Designing a minibinder for an Eco47II family restriction endonuclease

The starting design is a 73-residue, three-helix minibinder set against a bacterial restriction endonuclease of the Eco47II family, or possibly one domain of it.

Target: MQNHIGTFHQNVLGAVAGWHNLGTGSVVDLVNPERKLIAEVKNKYNTISGGKLAELYGTLERLVMPKASDYKDYTAYYVSIIPRRPERYERPFTPSDKEKGARCPRNELIREIDGSSFYELVTGDPNALQSLYAALPTVIQVVVGSLQQMRDADLLKQYFAAAFG

Starting binder: MSRRERRLLVEAAVSLLESQEELAEAGQLPPEEKRAYIELADEVERDPSDDPDVREVAEALKKLKRFIEARSR

The two are predicted to dock like this:
Amino acid sequence: MQNHIGTFHQNVLGAVAGWHNLGTGSVVDLVNPERKLIAEVKNKYNTISGGKLAELYGTLERLVMPKASDYKDYTAYYVSIIPRRPERYERPFTPSDKEKGARCPRNELIREIDGSSFYELVTGDPNALQSLYAALPTVIQVVVGSLQQMRDADLLKQYFAAAFG
Amino acid sequence: MSRRERRLLVEAAVSLLESQEELAEAGQLPPEEKRAYIELADEVERDPSDDPDVREVAEALKKLKRFIEARSR
Repeated sequence: MQNHIGTFHQNVLGAVAGWHNLGTGSVVDLVNPERKLIAEVKNKYNTISGGKLAELYGTLERLVMPKASDYKDYTAYYVSIIPRRPERYERPFTPSDKEKGARCPRNELIREIDGSSFYELVTGDPNALQSLYAALPTVIQVVVGSLQQMRDADLLKQYFAAAFG
Repeated sequence: MSRRERRLLVEAAVSLLESQEELAEAGQLPPEEKRAYIELADEVERDPSDDPDVREVAEALKKLKRFIEARSR
């Protein structure tokens, strides 16, 4: 159950042309080889504890910096779908590293981004996430009606396609 | 509708509602969407179903409504 929330956004974004949901034990969720982008998607700003953010930075660094990496020179995104504040941002990811007593170094290839900005980056539509959220009450209303009626297999196939992609 | 298809639909609906609950907890659910969810939850509560699948979605809606109302104060 709990993985459904994190998986939902990965499934939606991974369905966009050029994007692939890796669904892996690897530390990145999404890749776009044509645009040289990788992303790690978390549902909220606090899904990764502050002490673990430096580990994520190191993992992203090991993906984009070494010559031997399949993702050399890709831009890596740490995505928070629900940011701490309802503000848009896209900037270098410089979390504190408690073991070193300093912030992780600024690297233009290792970035943090909010969900609205990432949906725009992926889809080209600045309102993509907002539009998705605005549609959900209607989708839920129709789902409840369909479950009560148990009448329309074609409608349910349509909802499965919309929900899981 | 098969039982498997019903369970997938219920799980999808609950997951979507939980994503909106997290948005409400963060204080980032827009007012018009808050109203739409409250109205839907109230509608479902006025005509309770004895179908367990419908009740599961209804409980997720009720939970979301509670988070919305707590943040609106």

The binder's first helix lies along a hydrophobic surface that includes target Phe8, Leu136, Ile140 and Leu147, and ends near target Lys44. The following loop meets the target's Ile82 to Pro86 loop, while the other two helices cover target Pro137 through Leu147. All structures and effects described here come from computer modelling, not from measurement. Each design mutates the template, meaning the best binder so far.

Binder Glu25 forms a salt bridge with target Lys44, Ala26 grazes target Ile82, and Glu5 has no steady contact. Might the Glu5Asn + Glu25Arg + Ala26Lys design be expected to bind more poorly? Yes, poorer binding is expected. Lys26 hydrogen-bonds to the backbone of target Pro83 and Arg84, but the binder shifts, losing both the salt bridge and its Gln28 hydrogen bond to Pro83. Placing a positive charge near Lys44 is one plausible cost.

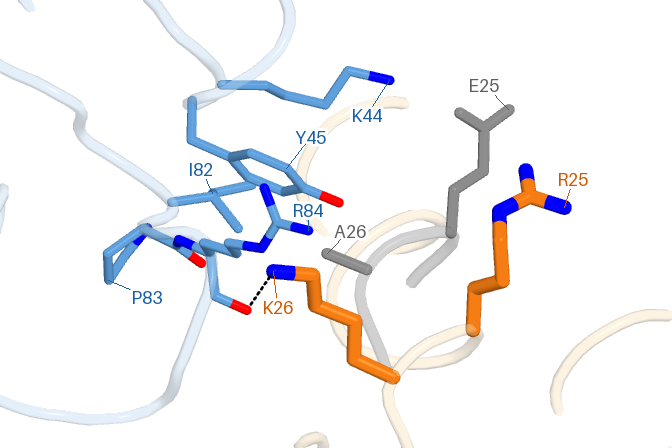
Ala26Lys and Glu25Arg with target Lys44, Pro83 and Arg84, showing old side chains in gray, new ones in orange and target residues in blue. In every panel, a dashed line is a polar contact in that particular model; the text counts only contacts that most of the models share.

Binder Gln28, in the loop, hydrogen-bonds to the backbone of target Pro83 and rests on Pro86. Is predicted binding preserved in the Gln28Arg design? Preserved and improved. Arginine keeps both contacts, adds a hydrogen bond to the Arg84 backbone and packs against Ile82. Its length and multiple hydrogen-bond donors probably suit the loop's exposed carbonyls. This design becomes the template.

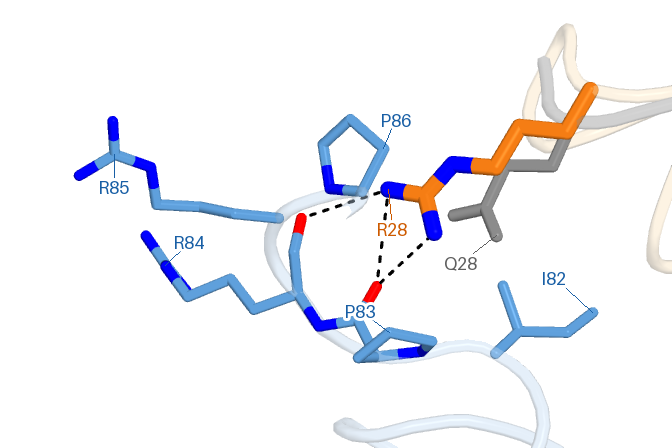
Gln28Arg beside the target loop from Ile82 to Pro86.

Binder Leu16 sits among target Phe8, Leu136, Val139 and Ile140, while Arg28 holds the target loop. What consequence does Leu16Tyr + Arg28Leu have for binding? Predicted binding becomes much weaker, and no reliable bound arrangement emerges. Tyrosine may crowd the hydrophobic patch, and leucine's side chain cannot hydrogen-bond, but this design cannot separate the two effects.

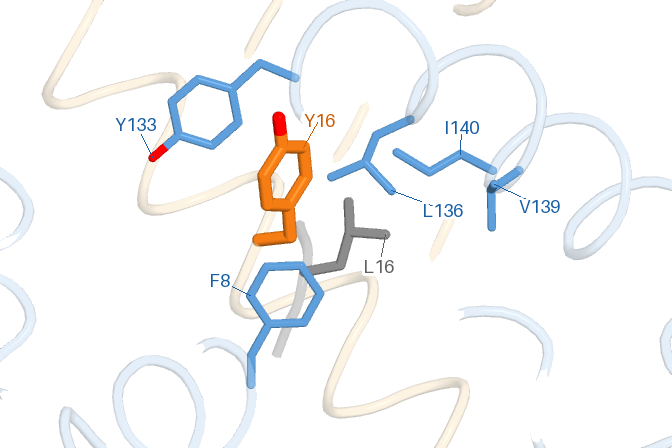
Leu16Tyr with target Phe8, Leu136, Val139 and Ile140.

Binder Gln20 lies against target Leu136, Glu22 hydrogen-bonds to target Asn43 and touches Lys44, and Glu25 pairs with Lys44. Predict the direction in which Gln20Val + Glu22Gln + Glu25Lys shifts affinity. Downward; computed affinity drops sharply. Val20 and Gln22 make only glancing contacts and Lys25 has no steady partner, although binder Ser19 gains a hydrogen bond to target Tyr133. Removing both acids near Lys44 probably contributes.

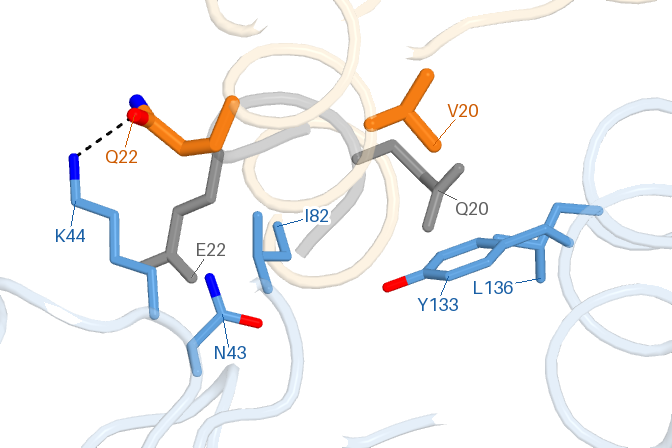
Glu22Gln and Gln20Val with target Asn43, Lys44 and Leu136.

Besides the contacts of Glu22 and Arg28, the template has Glu33 touching target Tyr133 and hydrogen-bonding to the Ala134 backbone. Would Glu22Gly + Arg28Ala + Glu33Ala make a stronger or a weaker candidate? Much weaker, the model suggests. Gly22 loses contact, Ala28 only brushes target Tyr133, and Ala33 meets target Pro137. The hydrogen bonds of all three old side chains vanish along with the Glu25 salt bridge, which together may explain the drop.

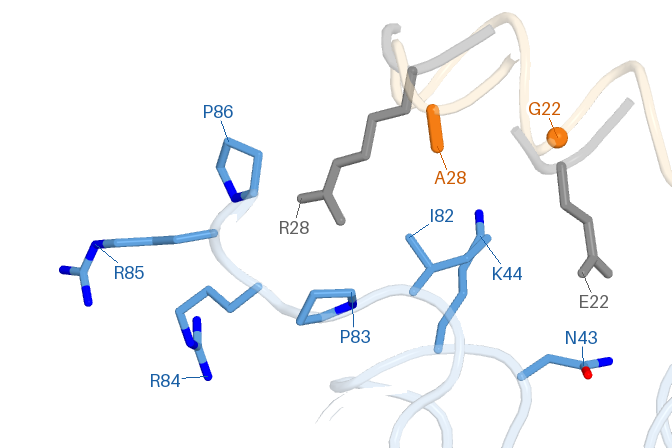
Arg28Ala and Glu22Gly with target Asn43, Lys44 and Ile82 to Pro86.

Binder Leu9 packs against target Val143 and Leu147, and Leu16 occupies the patch around target Phe8. Might Leu9Met + Leu16Asp be expected to bind more poorly? Yes, far poorer binding is expected. Met9 keeps the same partners, whereas Asp16 retains Phe8 and Leu136 but loses Val139 and Ile140. Burying a charge among nonpolar side chains is the likeliest penalty, though neither mutation is tested alone.

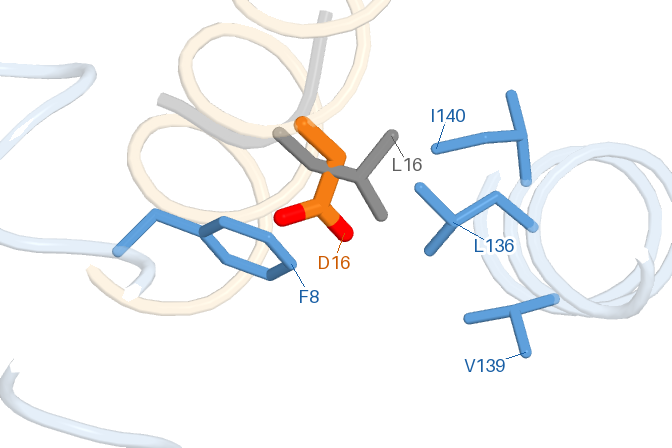
Leu16Asp with target Phe8, Leu136, Val139 and Ile140.

Binder Arg28 packs against target Ile82 and Pro86 and bonds to the backbone between them. Is predicted binding preserved with Arg28Leu alone? No, it is greatly reduced. Leucine makes no hydrogen bonds and scarcely reaches either packing partner, suggesting that this site needs a long, polar side chain. This loss could account for the Leu16Tyr + Arg28Leu result without any help from tyrosine.

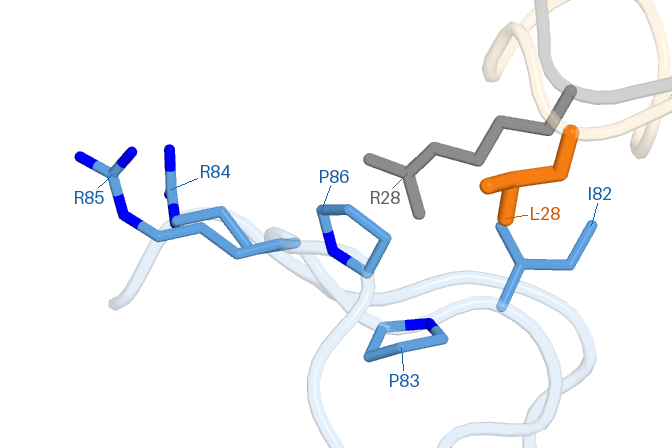
Arg28Leu beside target Ile82 to Pro86.

Binder Glu22 contacts target Asn43 and Lys44, Glu33 contacts target Tyr133 and Ala134, and Leu40 contacts target Ile140 and Gln141. What consequence does Glu22Asp + Glu33Arg + Leu40Ile have for binding? Predicted binding becomes stronger. Asp22 keeps the Asn43 hydrogen bond and adds a salt bridge to Lys44, Arg33 lies against Tyr133 and Pro137, and Ile40 meets Pro137 and Gln141. The shorter acid may be better placed for the lysine, but the gain belongs to the set. All three enter the template.

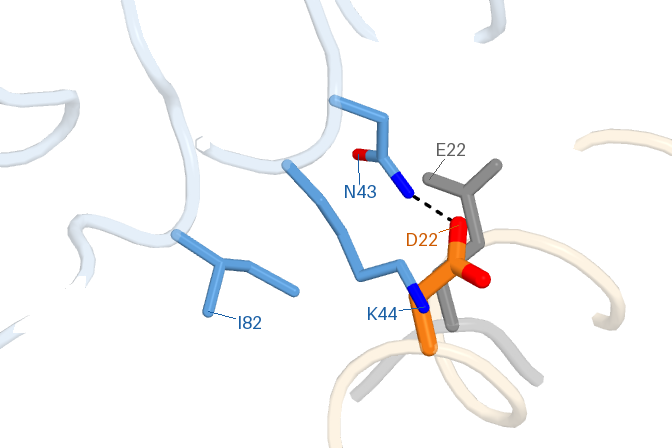
Glu22Asp with target Asn43, Lys44 and Ile82.

Binder Val57, on the third helix, lightly touches target Val144 and Leu147. Predict the direction in which Val57Gln shifts affinity. Downward; affinity likely drops steeply. Glutamine hydrogen-bonds to the backbone of target Ile140 and packs against Ile140 and Val143, but binder Leu16 loses touch with Val139 and Ile140. A longer, polar residue seems to disturb this hydrophobic surface more than its hydrogen bond repays.

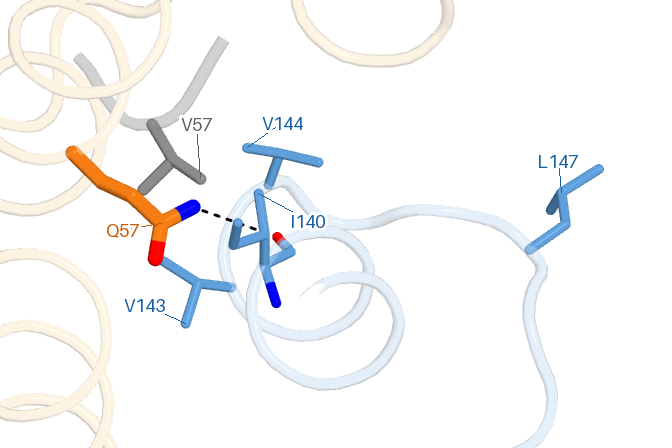
Val57Gln with target Ile140, Val143, Val144 and Leu147.

Binder Leu8 and Ala12, on the first helix, have no steady target contact in the template. Would Leu8Arg + Ala12Leu make a stronger or a weaker candidate? Stronger, according to the prediction. Leu12 packs against target Ile5 and Asn11, Arg8 skims the same pair, and binder Leu9 regains contact with target Leu147. The larger side chain at position 12 plausibly fills an empty space, although the mutations are not separated. Both join the template.

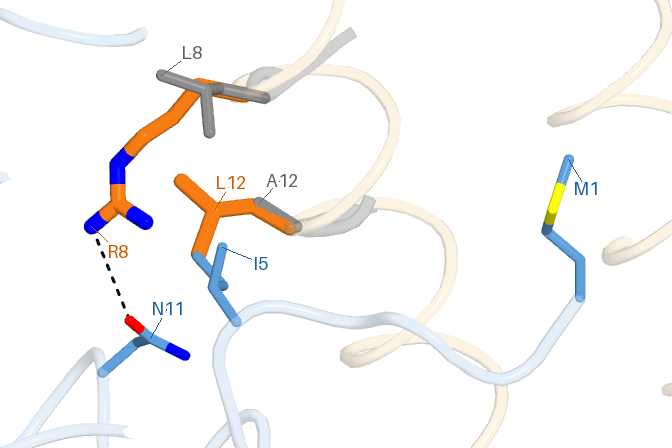
Ala12Leu and Leu8Arg with target Met1, Ile5 and Asn11.

Binder Ala26, near the end of the first helix, just reaches target Ile82. Might Ala26Val be expected to bind more poorly? Yes, much poorer binding is expected, and the model cannot place the binder with confidence. No contacts are available to explain this, but branched valine may fit poorly here and is less favorable in a helix than alanine.

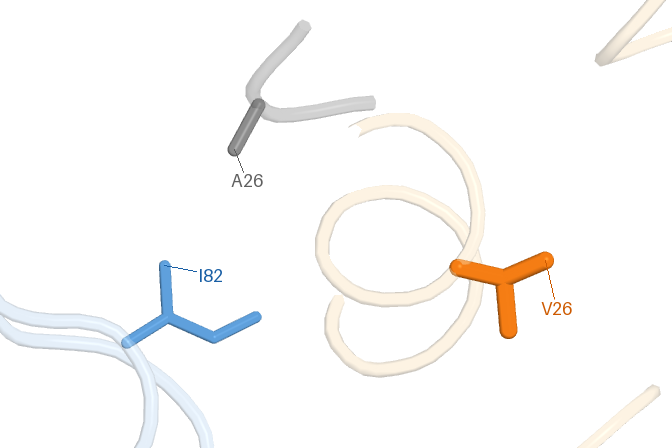
Ala26Val beside target Ile82, with the variant overlaid on the template's pose.

Binder Leu9 now packs against target Val143, Leu147 and Leu156. Is predicted binding preserved in the Leu9Ile design? Yes, essentially preserved. Isoleucine touches Val143 and Leu147 only lightly and loses Leu156, so tight packing here appears dispensable. The template stays as it is.

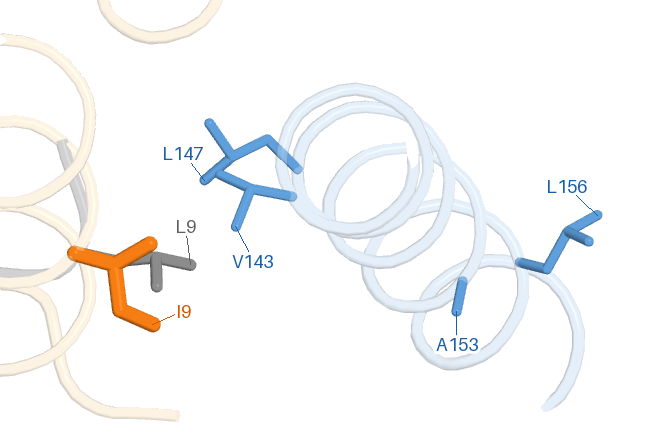
Leu9Ile with target Val143, Leu147 and Leu156.

Binder Leu16 contacts target Phe8, Leu136, Val139 and Ile140, Ala36 rests on target Pro137, and Arg55 has no steady partner. What consequence does Leu16Ala + Ala36Glu + Arg55Gln have for binding? Little or none; predicted binding is about the same. Ala16 keeps Phe8 and Leu136, Glu36 still meets Pro137, and Gln55 stays free. Gains elsewhere, including a hydrogen bond from binder Glu43 to target Gln141, may offset the lost packing. The template is retained.

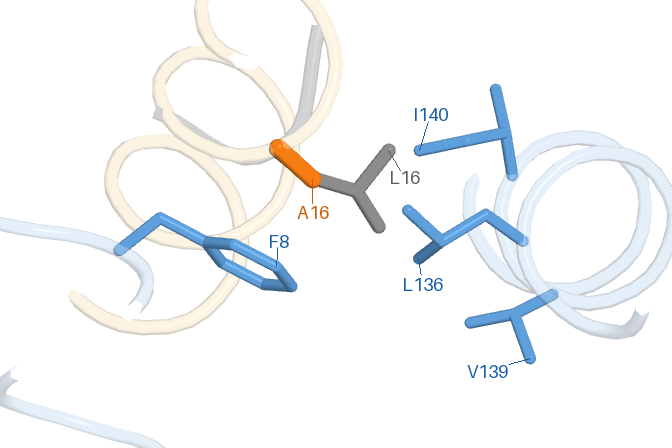
Leu16Ala, from the triple mutant, with target Phe8, Leu136, Val139 and Ile140.

The template still has Leu16 in that same hydrophobic patch. Predict the direction in which Leu16Ala alone shifts affinity. Neither direction; affinity is likely unchanged, and leucine stays. Alanine again gives up target Val139 and Ile140, and the Glu43 hydrogen bond reappears. Since aspartate lost the same contacts, its design probably suffered from the charge or the accompanying Leu9Met rather than from reduced size.

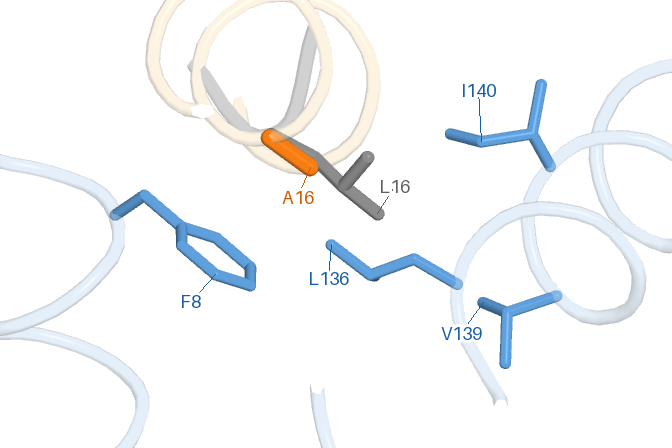
Leu16Ala, as a single mutation, with target Phe8, Leu136, Val139 and Ile140.

Binder Arg73, the last residue, makes no steady target contact, unlike Leu16 in its patch. Would Leu16Ala + Arg73Gln make a stronger or a weaker candidate? Neither; it is modelled as roughly equivalent and is not adopted. Ala16 behaves as before and Gln73 finds no partner, consistent with a chain end that lies outside the interface.

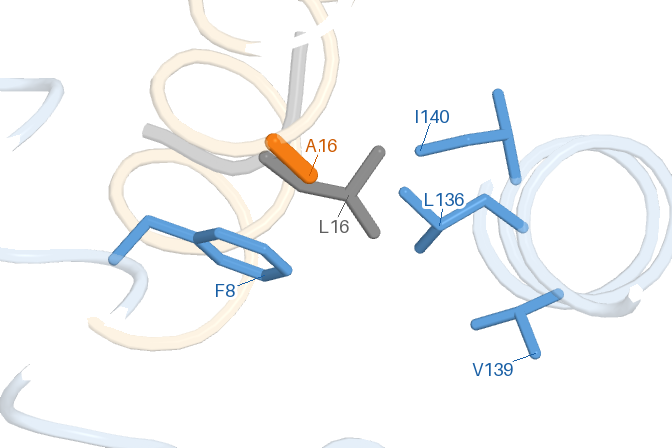
Leu16Ala, from the double mutant, with target Phe8, Leu136, Val139 and Ile140.

Binder Glu11 makes faint contact with target Asn3 and Ile5. Might Glu11His be expected to bind more poorly? No; binding should be similar. Histidine has no steady contact, which suggests that this peripheral position contributes little. The template keeps glutamate.

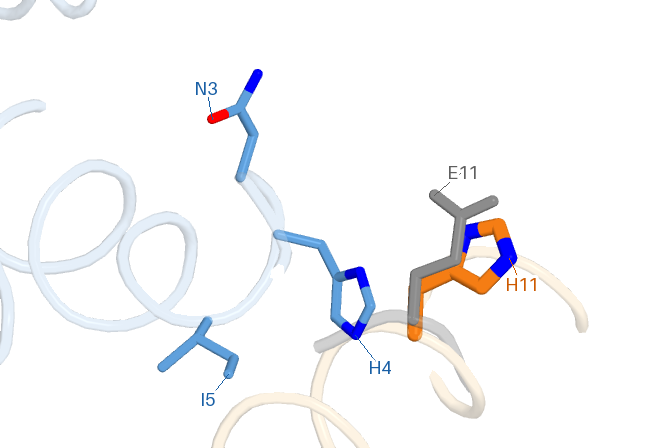
Glu11His with target Asn3, His4 and Ile5.

Binder Asp22 hydrogen-bonds to target Asn43 and forms a salt bridge with Lys44, while Leu16 fills the patch by target Phe8. Is predicted binding preserved with Leu16His + Asp22Glu? No, it is sharply reduced. His16 touches Phe8, Leu136 and Ile140 but not Val139, and Glu22 keeps the hydrogen bond without the salt bridge. A polar ring in a nonpolar site and the lost charge pair could both contribute.

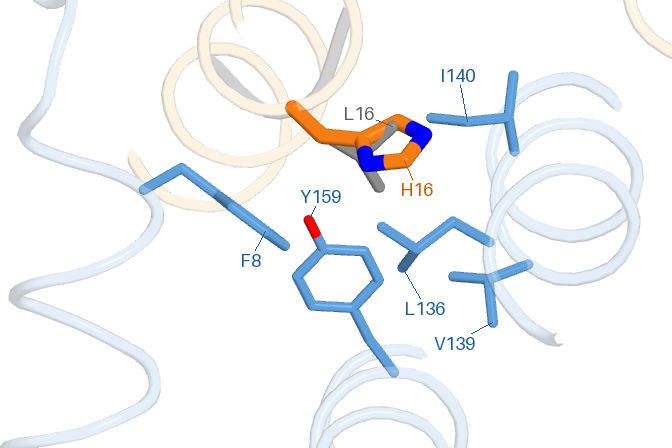
Leu16His with target Phe8, Leu136, Val139, Ile140 and Tyr159.

Binder Leu17 touches target Ile140, Tyr37 touches target Pro137, and Arg28 grips the target loop. What consequence does Leu17Phe + Arg28Phe + Tyr37Phe have for binding? Predicted binding becomes far weaker. Phe17 keeps Ile140 and Phe37 adds Leu136 and Ile140, but Phe28 retains only Ile82. Given the Arg28Leu result, the missing backbone hydrogen bonds are the leading suspect.

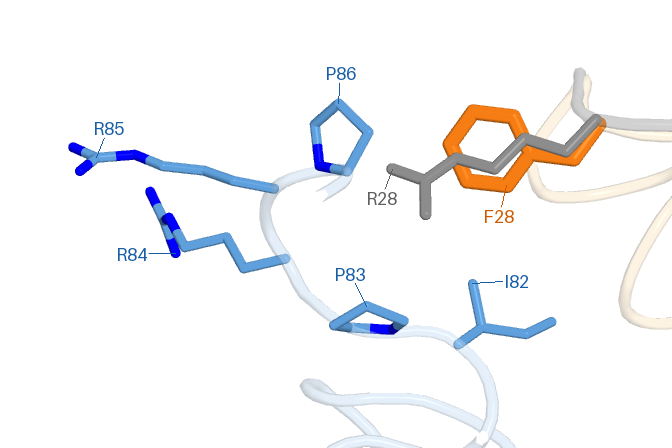
Arg28Phe beside target Ile82 to Pro86.

Binder Val10 packs against target Leu147. Predict the direction in which Val10Ala shifts affinity. Downward; affinity likely drops. Alanine hardly reaches Leu147, so valine's extra nonpolar bulk appears useful here.

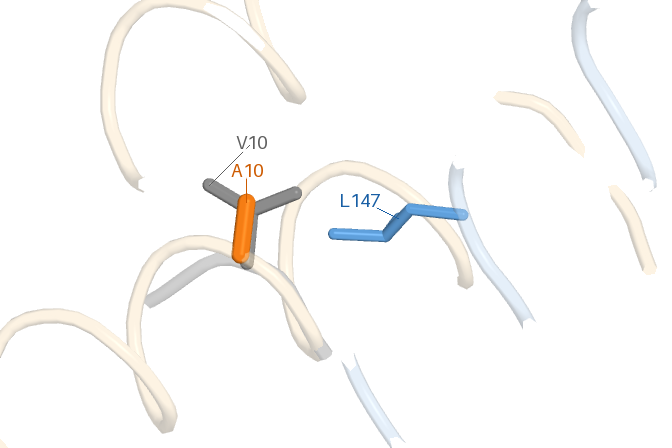
Val10Ala with target Leu147.

The best design is therefore the last template, carrying Leu8Arg + Ala12Leu + Glu22Asp + Gln28Arg + Glu33Arg + Leu40Ile. It is predicted to bind far better than the starting design, with a confidently modelled interface.

Final binder: MSRRERRRLVELAVSLLESQEDLAEAGRLPPERKRAYIEIADEVERDPSDDPDVREVAEALKKLKRFIEARSR

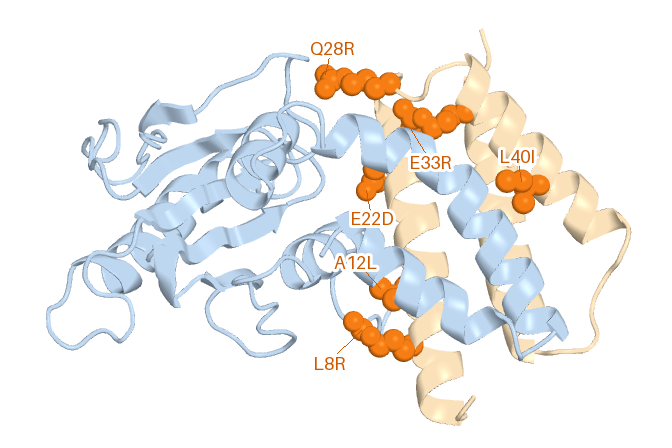
The final complex, with the target in pale blue, the binder in pale orange and side chains that differ from the start as orange spheres.

The predictions favor a binder that pairs polar anchors with a hydrophobic face. The clearest anchor is arginine at binder position 28, bonding to the backbone of target Pro83 and Arg84. Acids at positions 22 and 25, with aspartate at 22 in the best design, complement target Lys44. Along the hydrophobic face, the predictions favor valine at 10 against target Leu147, valine at 57 nearby, and either leucine or alanine at 16. Leu12 against target Ile5 and Asn11, and Arg33 and Ile40 around target Pro137, are supported only as parts of combined mutations. Binder positions 9, 11 and 73 tolerate some change.

The predictions argue against nonpolar replacements at 28, valine at 26, glutamine at 57 and alanine at 10. Less directly, they also disfavor polar or charged residues at 16 and positive charge at 25. A new hydrogen bond is unlikely to help this target's binder if it displaces the contacts already holding it in place.